Student: The target is a tail assembly chaperone: MVRTITVDGKEVTFRASAAIPRMYRMKFRRDIMQDMREIDQATRGRSIPPRLLEAFENMAFLMAKHADPKGVPDTVEAWLDGFETFSIYEIFPIIAELWAVNMETVADSKKKFAAANGK

The starting binder is a nanobody: QVQLVESGGGLVQAGGSLRLSCAASGFLFGLIIMGWYRQAPGKEREFVAAIRWTLGITYYADSVKGRFTISRDNAKNTVYLQMNSLKPEDTAVYYCAVNQRFLRMGEEDFDYWGQGTQVTVSS

Where do they meet?

Tutor: The nanobody lies across target helices around M36 to T43 and F92 to E104, and reaches loops near R44 and F113. Numbering runs sequentially along each chain rather than by an antibody scheme. The structures are modeled, so every effect on binding is a prediction, not a measurement.

Student: What does the swap R101->D do? This CDR3 arginine touches target D40, Q41 and R44, forming a salt bridge with D40.

Tutor: It is predicted to be neutral and is not kept. Aspartate pairs with R44 but sits near the like charge of D40, reversing the arginine's situation. Either charge seems to meet one partner and one opponent.

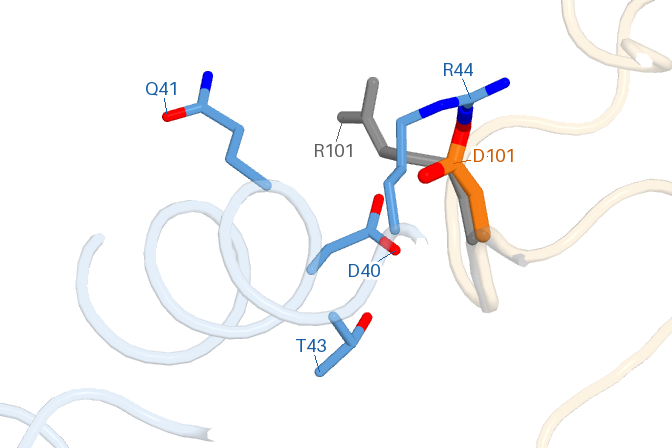
R101->D near target D40, Q41, T43 and R44, with the old side chain gray, the new one orange and target residues blue. Each close-up shows one of several predicted models, with close polar atoms joined by dashes; the discussion ignores those that don't recur across predictions.

Student: And M105->E? This CDR3 methionine rests against target K112 and F113, with a backbone-to-backbone hydrogen bond to F113.

Tutor: Predicted affinity is far lower, and the model finds no reliable binding position. Despite the nearby lysine, a carboxylate is probably a poor substitute for a greasy chain beside an aromatic ring.

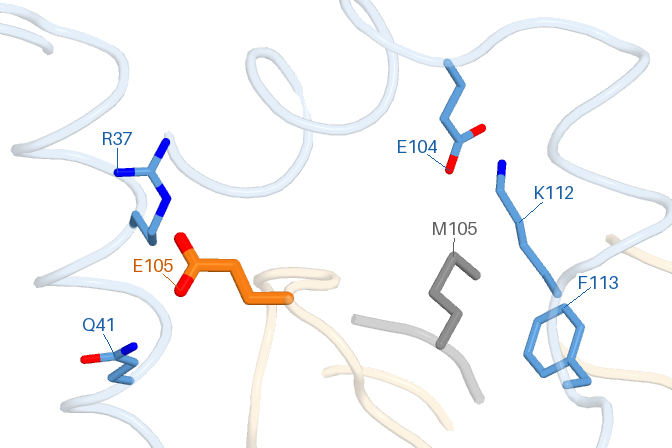
M105->E laid onto the earlier pose, with target R37, Q41, E104, K112 and F113.

Student: What about M105->D, replacing those same contacts?

Tutor: That candidate also underperforms badly in silico. Aspartate makes no lasting target contact, and binder Y37 loses its hydrogen bond to the F113 backbone. Both acids point to a need for nonpolar packing, so methionine stays.

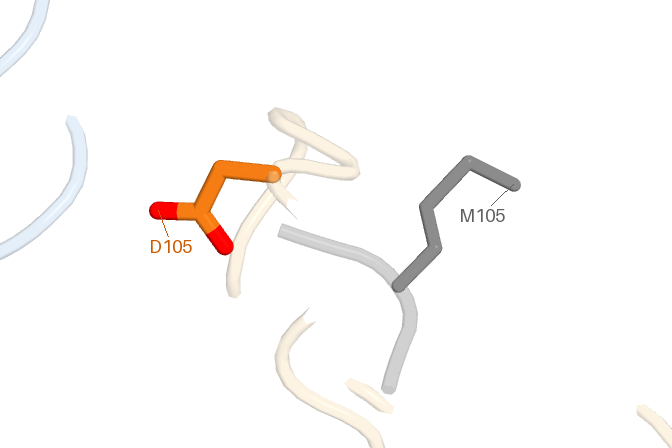
M105->D with the old binder laid onto the new pose and no target residue close enough to draw.

Student: How does F29->V/G106->Y fare? F29 in CDR1 contacts target T43, I48 and Y89, while G106 in CDR3 only grazes F113 and A114.

Tutor: The pair is predicted to be beneficial and becomes the best design so far. V29 merely brushes target R46, whereas Y106 lies against A114 and A116. That added surface may outweigh the lost phenylalanine contacts, but neither swap can be credited alone.

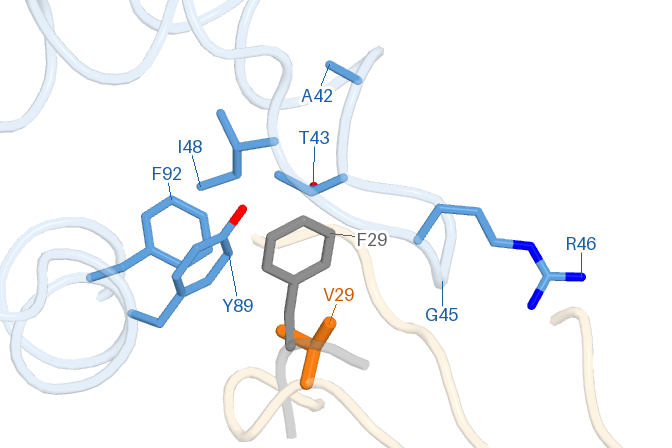
The F29->V swap, with target A42, T43, G45, R46, I48, Y89 and F92.

Student: With those in place, what about T54->S in CDR2? Threonine touches target P93 and I94, and its backbone hydrogen-bonds to E97.

Tutor: It is predicted to weaken binding, so threonine stays. Serine retains those contacts and adds a backbone hydrogen bond to target R3, so the contacts don't explain the decline.

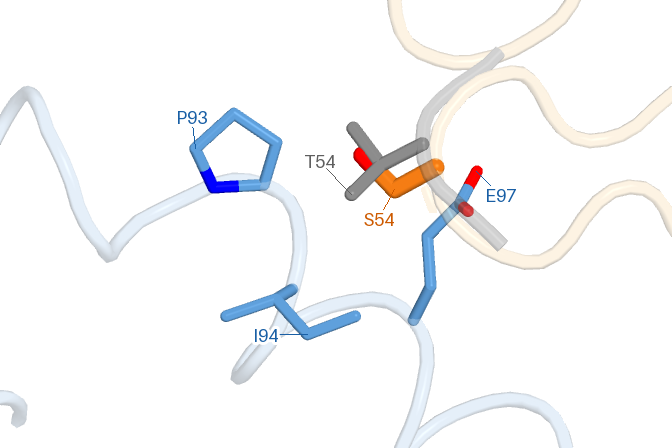
T54->S, with target P93, I94 and E97.

Student: And V29->N, where valine has only that faint contact with target R46?

Tutor: Predicted affinity is higher, making this the best design so far. Asparagine hydrogen-bonds to the R46 backbone and touches target F92. Its amide can engage an exposed loop backbone as valine's side chain cannot, which may explain the gain.

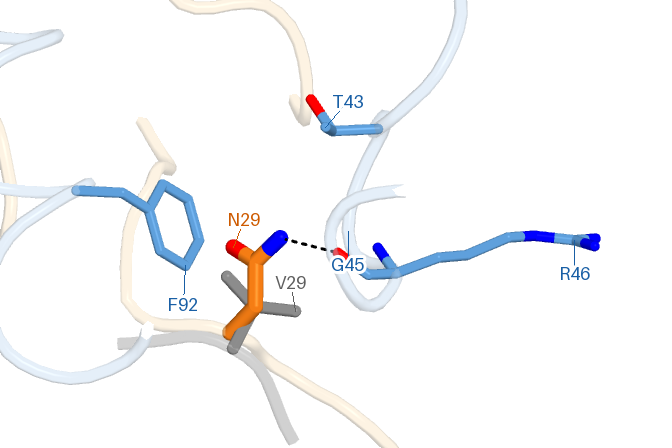
V29->N, with target T43, G45, R46 and F92.

Student: What does G56->L do in CDR2? Glycine scarcely reaches target E97.

Tutor: The swap is predicted to be neutral and is left out. Leucine makes just as little contact, so its bulk apparently finds nothing to cover.

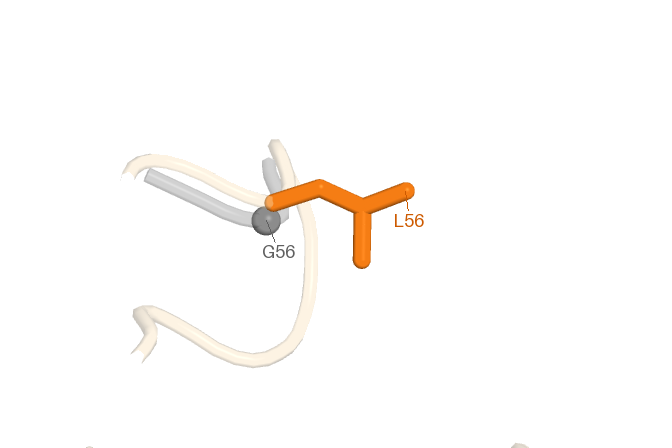
G56->L, with no target residue close enough to draw.

Student: What about I33->P in CDR1? Isoleucine lightly touches target F113.

Tutor: This candidate underperforms in silico and is set aside. Proline has no persistent target contact, and binder Y37 and A50 both lose hold of F113. Proline restricts the backbone and lacks an amide hydrogen, so it may distort the surface that receives this ring.

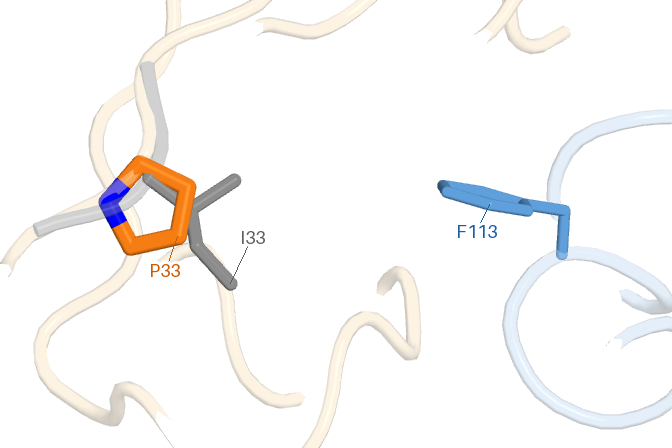
I33->P, with target F113.

Student: And Q100->Y in CDR3, where glutamine lies along target R44 and G45?

Tutor: Predicted affinity is essentially unchanged, and glutamine stays. Tyrosine touches the same residues, suggesting room for a ring but no reward for one.

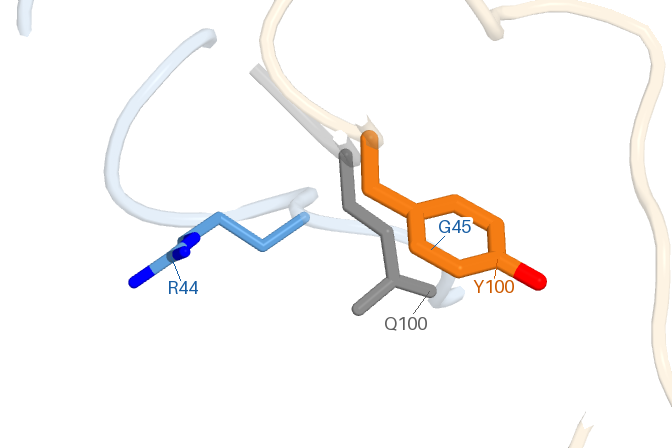
Q100->Y, with target R44 and G45.

Student: How about Y59->I in CDR2? Tyrosine hydrogen-bonds to target E104 and contacts E104, K112 and F113.

Tutor: It is predicted to be deleterious and is dropped. Of those partners, isoleucine keeps only F113, and binder Y106 loses A114 and A116. New polar contacts elsewhere apparently don't compensate. Tyrosine probably suits this spot by offering both a ring for F113 and a hydroxyl for E104.

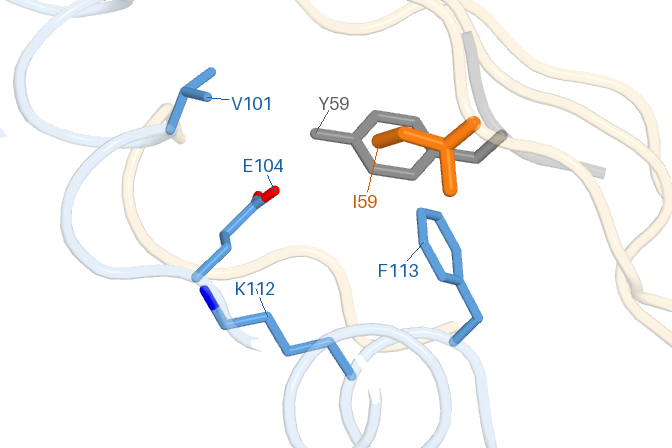
Y59->I, with target V101, E104, K112 and F113.

Student: What happens with R52->N? This CDR2 arginine leans on target E97 and forms a salt bridge with E104.

Tutor: Predicted affinity falls sharply, with no trustworthy placement of the binder. Asparagine is short and uncharged, so it likely cannot serve this acidic stretch of helix. Arginine stays.

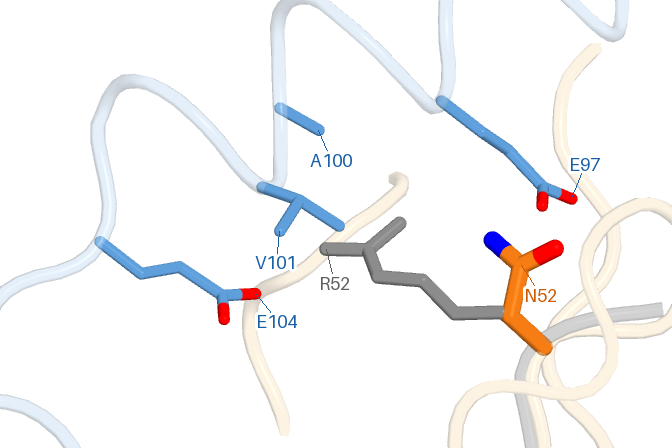
R52->N laid onto the earlier pose, with target E97, A100, V101 and E104.

Student: And L55->R in CDR2? Leucine nestles against target R3, E97 and L98, with a backbone hydrogen bond to E97.

Tutor: The swap is predicted to be strongly deleterious, and the model cannot settle on a complex. Although E97 offers an opposite charge, this spot probably needs leucine's compact, nonpolar shape, and target R3 could repel an arginine.

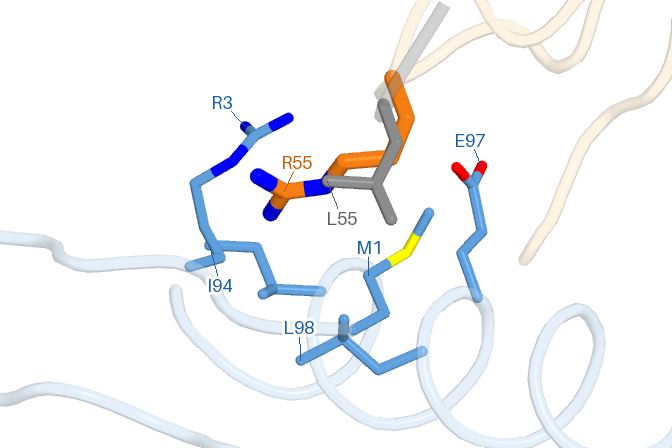
L55->R laid onto the earlier pose, with target M1, R3, I94, E97 and L98.

Student: What about L31->P in CDR1? In the best design so far, leucine contacts target F92, P93 and A96.

Tutor: This candidate outperforms it in silico and takes its place. Proline keeps the same partners. Elsewhere, binder T54 gains a side-chain hydrogen bond to E97, while binder F102 and L103 reach target F92 and W99. Proline may stiffen the loop in a shape that seats its neighbors well.

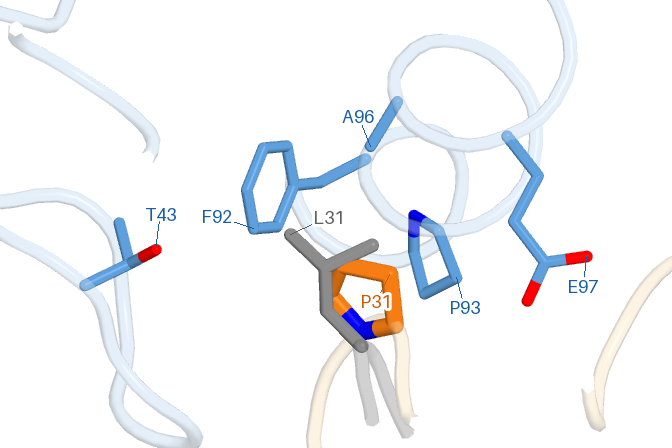
L31->P, with target T43, F92, P93, A96 and E97.

Student: What does T54->S do in this background? Threonine touches target P93 and I94, and now bonds to E97 through both backbone and side chain.

Tutor: Here it is predicted to be neutral, and threonine is retained. Serine keeps P93 and the backbone bond but loses I94 and the side-chain bond. The contacts don't explain why it is tolerated now, though the two results suggest that context matters.

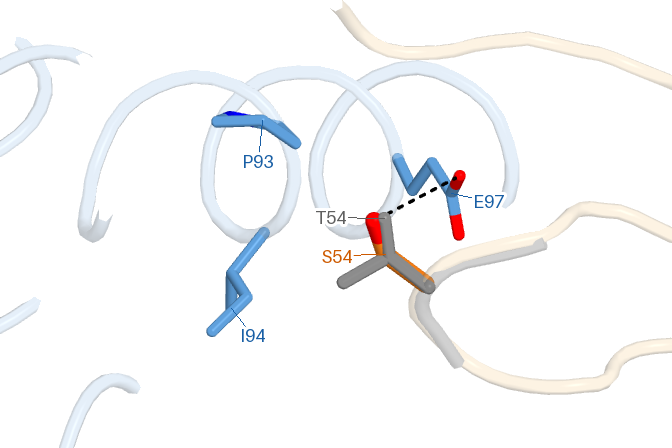
T54->S in the P31 background, with target P93, I94 and E97.

Student: And Y59->R? Tyrosine still hydrogen-bonds to target E104 and touches E104 and F113.

Tutor: It is predicted to weaken binding greatly and is not kept. Arginine pairs with target D108 instead, and binder P31 loses F92, P93 and A96, suggesting that the binder shifts. Like isoleucine, it fails to reproduce tyrosine's joint hold on E104 and F113.

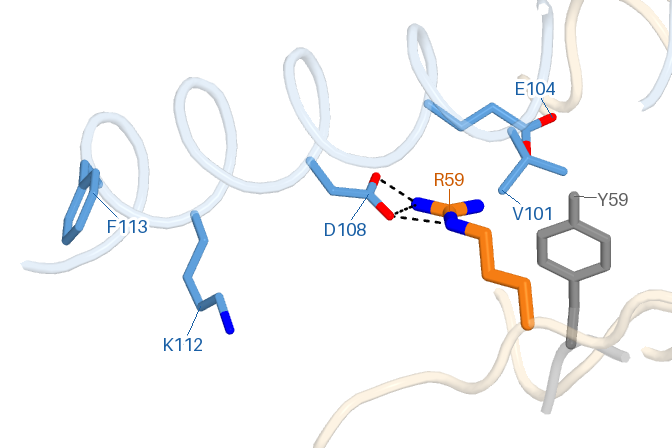
Y59->R, with target V101, E104, D108, K112 and F113.

Student: How does L55->H fare, given leucine's contacts with target R3, E97 and L98?

Tutor: Predicted affinity is much lower, and no dependable pose emerges. Histidine is usually uncharged, so the trouble here probably extends beyond charge to shape and polarity.

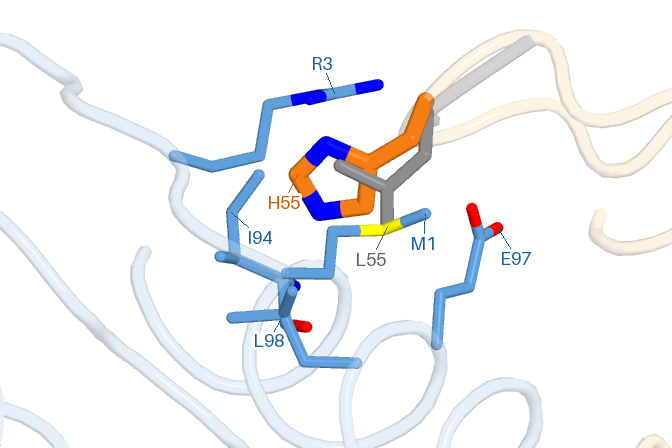
L55->H laid onto the earlier pose, with target M1, R3, I94, E97 and L98.

Student: And L55->Y/G56->M? Leucine has those same partners, and glycine just skims target E97.

Tutor: The pair underperforms severely in silico, leaving the binder's placement uncertain. A bulky ring at 55 would fit the pattern of poor leucine replacements, and position 56 tolerates leucine, but methionine's share cannot be separated out.

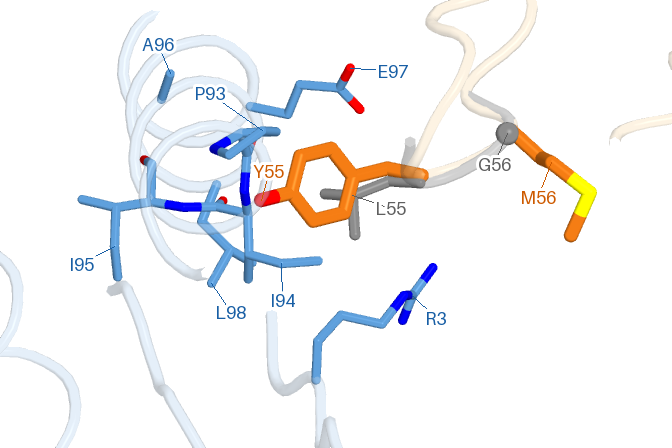
L55->Y/G56->M laid onto the earlier pose, with target R3, P93, I94, I95, A96, E97 and L98.

Student: Which design is best overall?

Tutor: The one carrying F29->N/L31->P/G106->Y. Its predicted affinity is far higher than the starting nanobody's, and its interface is modeled with confidence.

Its sequence is: QVQLVESGGGLVQAGGSLRLSCAASGFLNGPIIMGWYRQAPGKEREFVAAIRWTLGITYYADSVKGRFTISRDNAKNTVYLQMNSLKPEDTAVYYCAVNQRFLRMYEEDFDYWGQGTQVTVSS

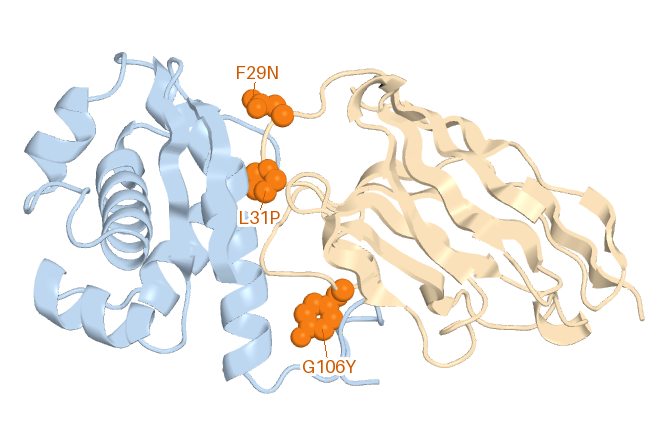
The final complex, with the target pale blue, the binder pale orange and side chains that differ from the start as orange spheres.

Student: So what does this target want from a binder?

Tutor: The predictions favor enclosing target F113 with nonpolar and aromatic side chains, here binder M105, Y37, F47, A50, Y59 and F110. Along the target helix from E97 to E104, they favor a long positive side chain at binder 52, a compact hydrophobic leucine at 55, and tyrosine's ring and hydroxyl at 59. Binder F102 and L103 cover the helices around target M36 and A96 and bond to D40 through their backbones, though no candidate tests them.

At the edges, they favor proline at binder 31 and asparagine over valine at 29, although N29's contacts are not evident in the final model. Tyrosine at 106 covers target A114 and A116, but its benefit is seen only alongside another swap. Threonine is the safer choice at 54, while positions 56, 100 and 101 accept the single swaps tried without gain.

They argue against acids at binder 105, proline at 33, a short neutral residue at 52, charged or ring-shaped replacements at 55, and giving up tyrosine at 59, even for a new salt bridge.